Biochemist: The target is bacterial bS16, a protein of the small ribosomal subunit.

Its sequence is: MLRIRLSRHGRKKDPHYRVVVAEKHKAREGRFVEIVGYYNPALKPVRLKLDLDRIEHWVKQGAQPSNTVRVLINKVRQST

The starting binder is this nanobody: QVQLVESGGGLVQAGGSLRLSCAASGFTFRKAAIHWYRQAPGKEREWVAAISAEGGDQHYADSVKGRFTISRDNAKNTVYLQMNSLKPEDTAVYYCNVPEALDHDTLTYYWGQGTQVTVSS

In silico complex, binder last:
């Protein structure tokens, strides 16, 4: 089952996240199907970029966003 | 420079088979997911298939499931689309696509120039 989730891309003390579409447990192995966003909560201002059209595409294909990704989607929608 | 070059298109009768290739350069190929799209005349470009970064996970649009197979050869920097049981509605220009930022901080989508597939009845 495809999921839309955060995937850590930075070092242990420097968290940079990709928002990725991947099979369960495959995102950590770098086996993503698409990168649909970036999230760096340590920056000022916080860096958050999502491709909402691509996220919608994958949800229509049956992908499940994580709870954290759903929160991020709502944040991006509120700032548009 | 990222380059994607599709090949292998042509004219084929319904029920026939065709294999498309996408030669890639200018980026770390195995680290990227690769997609196939197609666009029929007068229609919007539609997603056809995807293969994960590294390989091993494939996903297909419902209209092509069971007929098309996406694969990759990371040693040759090439993605393939094996198309079997072709139908006239498969007629389109087929594009390979890298749907991710290949440098930090951008969501940039790279496209090839396409290869024409024509399926006659």
């Amino acid at each position: 089952m495809l999921r839309i989730r955060l995937s850590r891309h930075g070092r242990k003390k420097d968290p940079h996240y990709r928002v990725v579409v991947a099979e369960k447990h495959k995102a950590r192995e770098g086996r993503f199907v698409e990168i649909v966003g970036y999230y760096n909560p340590a920056l000022k201002p916080v860096r958050l970029k999502l491709d909402l059209d691509r996220i919608e595409h994958w949800v229509k294909q049956g992908a499940q966003p994580s709870n954290t990704v759903r929160v991020l989607i709502n944040k991006v929608r509120q700032s548009t | 420079q990222v380059q994607l070059v599709e090949s292998g298109g042509g004219l084929v009768q319904a029920g026939g088979s065709l294999r498309l290739s996408c030669a890639a350069s200018g980026f770390t190929f195995r680290k990227a997911a690769i997609h196939w799209y197609r666009q029929a005349p007068g229609k919007e470009r539609e997603w056809v298939a995807a293969i994960s970064a590294e390989g091993g996970d494939q996903h297909y649009a419902d209209s092509v499931k069971g007929r098309f197979t996406i694969s990759r050869d990371n040693a040759k920097n090439t993605v393939y689309l094996q198309m079997n049981s072709l139908k006239p509605e498969d007629t389109a220009v087929y594009y390979c696509n890298v749907p991710e930022a290949l440098d930090h901080d951008t969501l940039t989508y790279y496209w090839g120039q396409g290869t024409q597939v024509t399926v006659s009845s």

Where does it sit?

Structural biologist: On the target's strands, chiefly V33 to Y38, the preceding loop, and a helix carrying W58. All structures and binding outcomes here are computed predictions, not measurements. Numbering runs sequentially along each chain, not by antibody convention.

Biochemist: In the binder's CDR3, A101 rests against target Y38, and Y109 hydrogen-bonds to target D51. Does A101L with Y109I reduce affinity?

Structural biologist: Yes, predicted affinity falls sharply. No reliable pose emerges, so contacts cannot explain the loss. The starting sequence remains our working design.

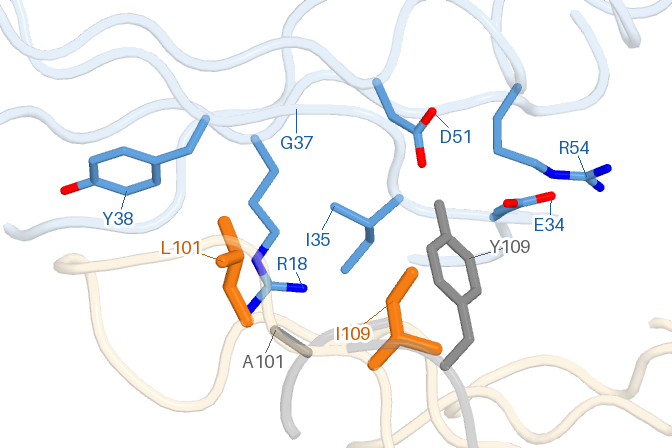
Y109I and A101L near target Y38 and D51, with old side chains gray, new ones orange and target residues blue. In every panel, a dashed line is a polar contact in that particular model; the text goes by what most predictions agree on, which may be fewer bonds.

Biochemist: A53 in CDR2 pairs backbones with target F32, while E100 in CDR3 touches target F32 and I35. Is A53G with E100M likely to be stickier?

Structural biologist: No, it is predicted to be less sticky. G53 only grazes the target loop, and M100 finds no steady partner. Glycine's flexibility may loosen the backbone pairing.

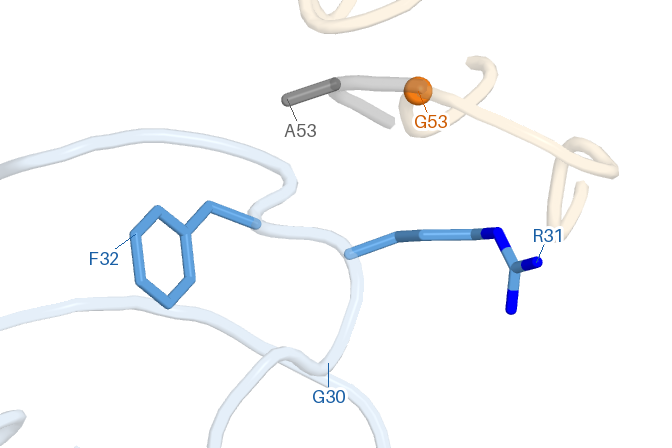
A53G beside target G30, R31 and F32.

Biochemist: CDR2's D57 forms a salt bridge with target R31 but lies against the target's acidic E23. In CDR3, P99 touches target E34, and T106 skims target Y38 and K49. Do D57S, P99K and T106N make the binder stick better?

Structural biologist: Yes, predicted binding improves, and this becomes the working design. K99 forms salt bridges with target E34 and D51 and hydrogen-bonds to the target's I35 backbone. S57 still touches E23, while N106 stays peripheral. Better charge matching in both loops probably helps, though no mutation is tested alone.

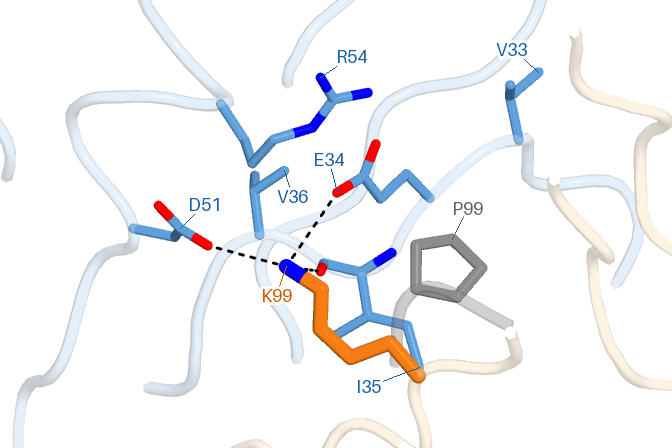
P99K among target E34, I35 and D51.

Biochemist: CDR2's S52 now touches target V33, N106 skims target Y38, and Y109 bonds to target D51. Is the S52P, N106Y, Y109F mutant an improvement?

Structural biologist: No, it is a predicted step backward. P52 keeps its contact, Y106 gains little, and F109 lacks the bonding hydroxyl. Binder A53 also loses its pairing with target F32, so proline may distort the neighbouring backbone.

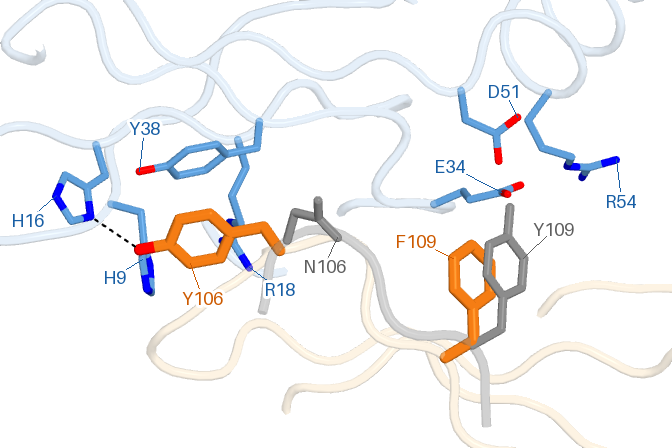
N106Y and Y109F near target Y38 and D51.

Biochemist: CDR2's H59 touches target L2, V33 and W58, K99 bridges the two target acids, and CDR3's L107 meets target G37. Does the H59I, K99T, L107T mutant bind less well?

Structural biologist: Yes, less well in the prediction. I59 touches target L2 and E23, and T107 meets target Y38. T99 still reaches E34, but a neutral side chain cannot form salt bridges, a plausible cost.

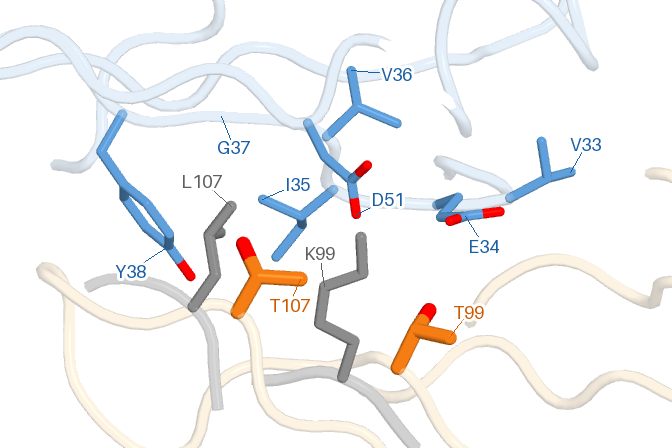
K99T and L107T along target V33 to Y38, with D51.

Biochemist: Binder A53 pairs with target F32, and both it and its neighbour E54 lean on target R31. Does A53P with E54H reduce affinity?

Structural biologist: Yes, computed affinity drops. Both new residues touch target G30, and P53 still contacts F32, but the backbone hydrogen bond disappears. Proline's missing amide hydrogen could explain that.

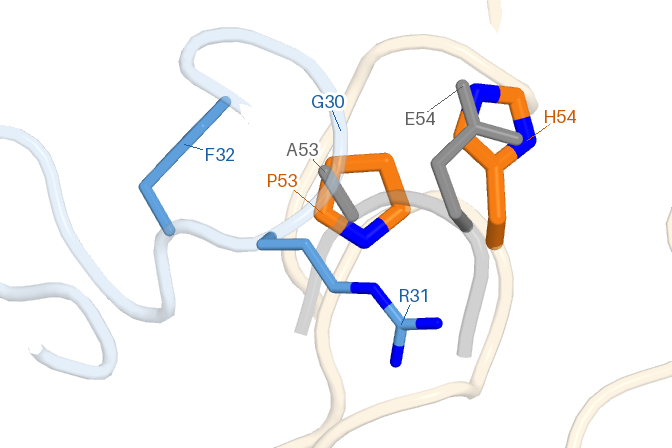
A53P and E54H beside target G30, R31 and F32.

Biochemist: Starting from those same contacts, is A53N with E54D likely to be stickier?

Structural biologist: Yes, it is predicted to be stickier, and both mutations carry forward. N53 keeps the backbone pairing and adds hydrogen bonds to the backbone of target G30 and F32. D54 forms a salt bridge with target R31. Short polar side chains seem to suit this loop's exposed backbone and positive charge.

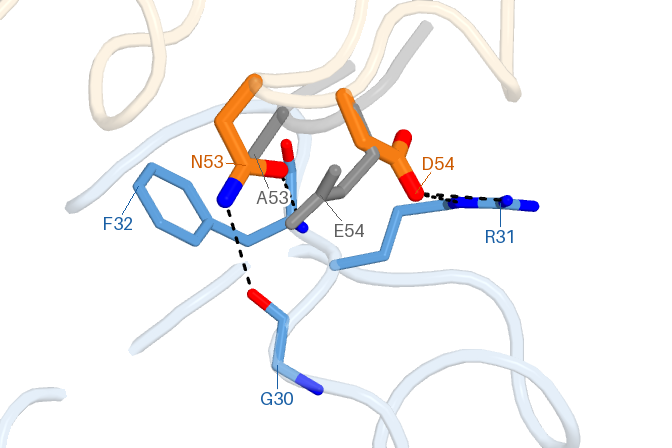
A53N and E54D beside target G30, R31 and F32.

Biochemist: Binder S52 and D54 now contact target R31, and L107 lies along target V36 to Y38. Do S52F, D54P and L107V make it stick better?

Structural biologist: No, predicted binding is far worse, with no dependable pose to inspect. Added bulk, lost charge and shorter reach are all possible causes.

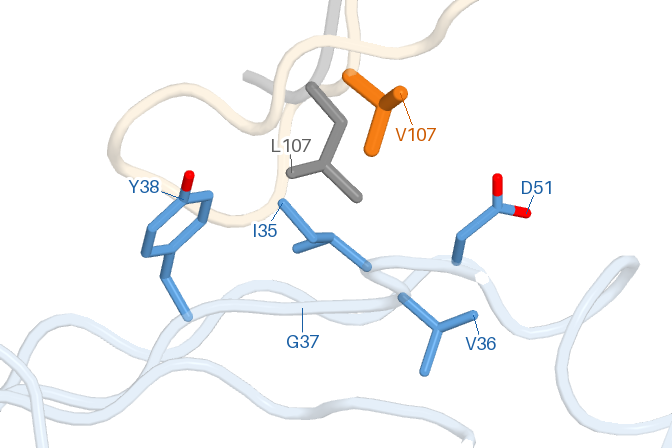
L107V laid onto the earlier design's pose, near target V36, G37 and Y38.

Biochemist: Binder A101 touches target Y38 and bonds to it through its own backbone, while Y109 still bonds to target D51. Is A101M with Y109S an improvement?

Structural biologist: Yes, a predicted improvement, and the new working design. M101 spreads across target R18, I35 and Y38, while S109 has no stable contact. The backbones of binder H104 and D105 gain hydrogen bonds to target N40 and Y38, respectively. Flexible methionine probably fits this surface well, and the tyrosine's bond is dispensable in this combination.

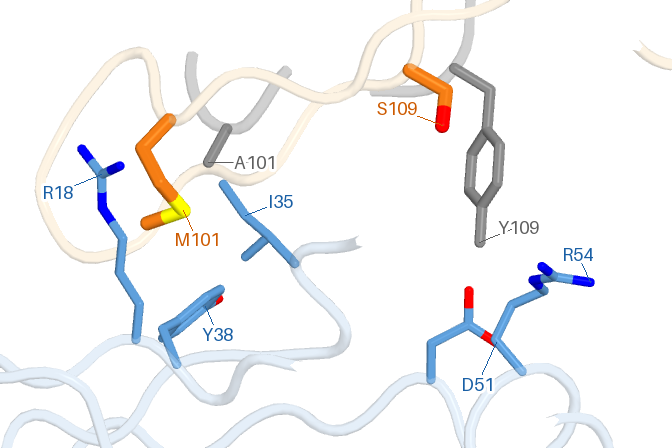
A101M and Y109S near target R18, I35, Y38 and D51.

Biochemist: Alongside M101, binder L107 covers target I35 and Y38, while D54 pairs with target R31. Does the D54L, M101L, L107E mutant bind less well?

Structural biologist: Yes, far less well as modelled. L54 touches R31 without a salt bridge, L101 retains only target R18, and E107 hardly engages. Losing a charge pair while putting an acid against a nonpolar patch probably compounds the damage.

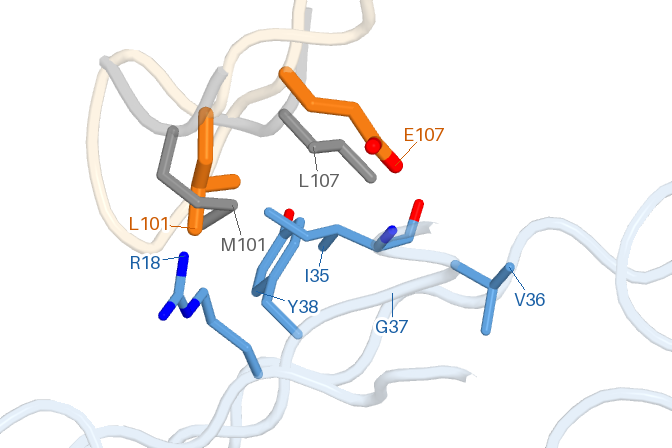
M101L and L107E near target R18, I35 and Y38.

Biochemist: Binder N53 bonds to the target loop's backbone, and CDR3's H104 contacts target H16 and N40. Does N53S with H104E reduce affinity?

Structural biologist: Yes, expected affinity declines. S53 preserves the same kinds of contact, but E104 only brushes H16 and loses the N40 bond. That points toward position 104, without isolating it.

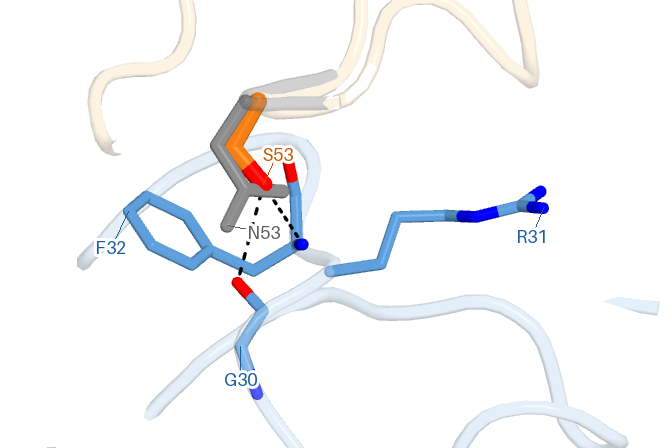
N53S beside target G30, R31 and F32.

Biochemist: In CDR2, G56 grazes target R31 and S57 touches target E23, while CDR3's K99 bridges target E34 and D51. Are G56Q, S57Y and K99Y likely to make it stickier?

Structural biologist: No, it is predicted to be much less sticky. No trustworthy pose forms, so crowding in CDR2 and loss of lysine's charge are only guesses.

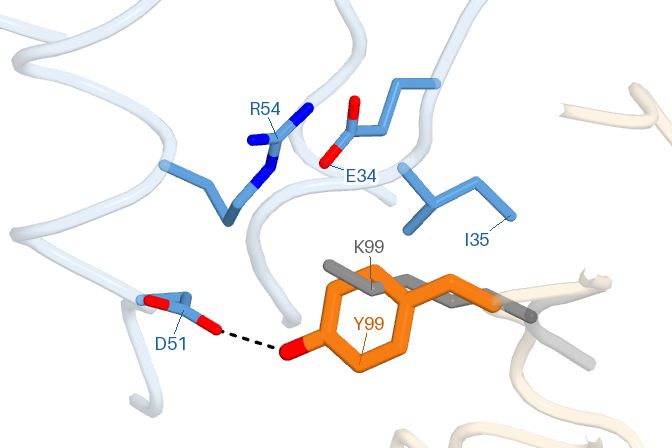
K99Y near target E34, D51 and R54.

Biochemist: Binder S52 touches target R31, and L107 covers target I35 and Y38. Do S52N and L107F make it stick better?

Structural biologist: No, computed binding is much worse. N52 shifts to target V33, and F107 reaches target I35 to G37 and K49. However, binder M101 loses target R18 and I35, and H104 loses its bond to target N40. The larger ring may gain contacts by displacing the rest of CDR3.

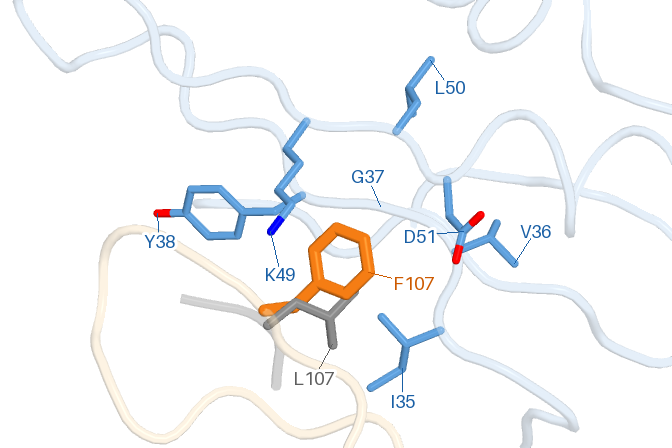
L107F beside target I35 to Y38 and K49.

Biochemist: K99 holds the two target acids, and H104 contacts target H16 and N40. Is K99Y with H104Y an improvement?

Structural biologist: No, it is a large predicted step backward. Y104 hydrogen-bonds to target H16 and Y38. Y99 touches target E34 and R54 and bonds to D51, but these neutral contacts apparently cannot replace the salt bridges.

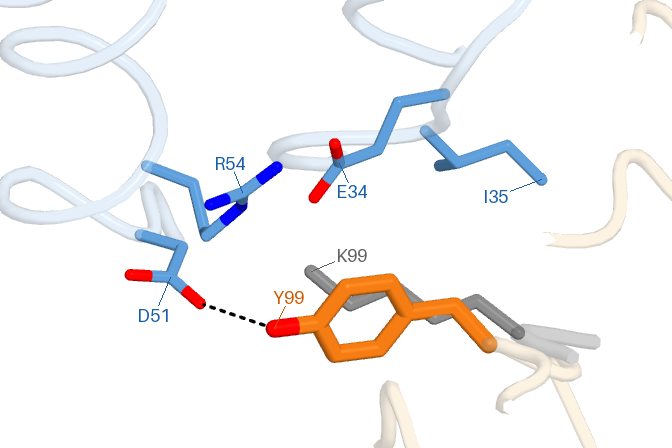
K99Y among target E34, I35, D51 and R54.

Biochemist: N53 grips the target loop, K99 pairs with the acids, and binder D105 contacts target Y38 and forms a salt bridge with target R47. Does the N53G, K99R, D105N mutant bind less well?

Structural biologist: Yes, predicted binding weakens. R99 keeps both salt bridges, whereas G53 and N105 almost lose contact. The cost more likely comes from those two than from arginine.

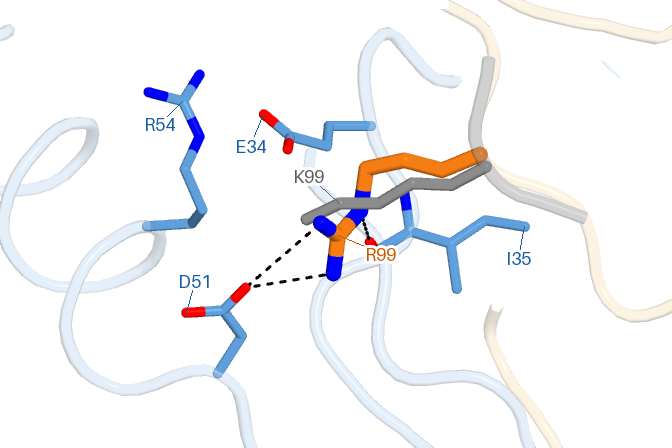
K99R among target E34, I35 and D51.

Biochemist: In CDR2, A50 scarcely reaches target V33 and W58, while H59 touches both and target L2. Does A50M with H59W reduce affinity?

Structural biologist: Yes, modelled affinity falls. M50 settles against V33 and W58, and W59 contacts target L2 and W58 and bonds to target E23. Yet binder N53 loses its backbone pairing with target F32, suggesting that the extra bulk shifts CDR2.

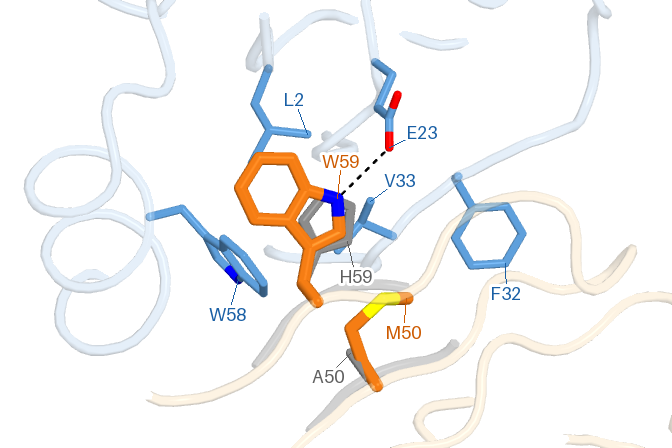
H59W and A50M near target L2, E23, V33 and W58.

Biochemist: Which design is best overall?

Structural biologist: The one carrying A53N, E54D, D57S, P99K, A101M, T106N and Y109S. It is predicted to bind far better than the start, with a confidently modelled interface.

Its sequence is: QVQLVESGGGLVQAGGSLRLSCAASGFTFRKAAIHWYRQAPGKEREWVAAISNDGGSQHYADSVKGRFTISRDNAKNTVYLQMNSLKPEDTAVYYCNVKEMLDHDNLTSYWGQGTQVTVSS

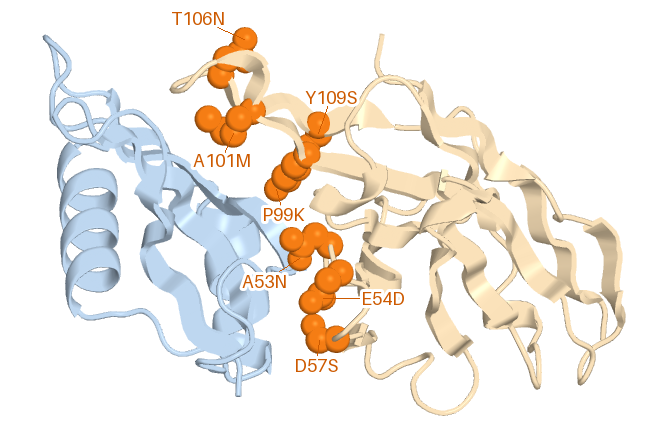
The whole final complex, with the target pale blue, the binder pale orange and side chains that differ from the start as orange spheres.

Biochemist: What does this target want from a binder?

Structural biologist: Mutations come in groups here, so individual roles are inferred. In CDR2, the predictions favor N53 bonding to the backbone of target G30 and F32, acidic D54 beside target R31, and small, neutral S57 near target E23.

In CDR3, they favor a positive residue at 99 between target E34 and D51, with methionine at 101 and leucine at 107 covering target I35 and Y38. Binder H104 meets target H16, and acidic D105 pairs with target R47. Unchanged binder A33 and H35 hold the target around V33, while framework W47 rests on the target helix.

They disfavor combinations that put proline or glycine into binder positions 52 to 54, remove the charge at 99, replace L107, or add bulk to CDR2. Extra contacts seem to help little when they cost existing backbone bonds or salt bridges.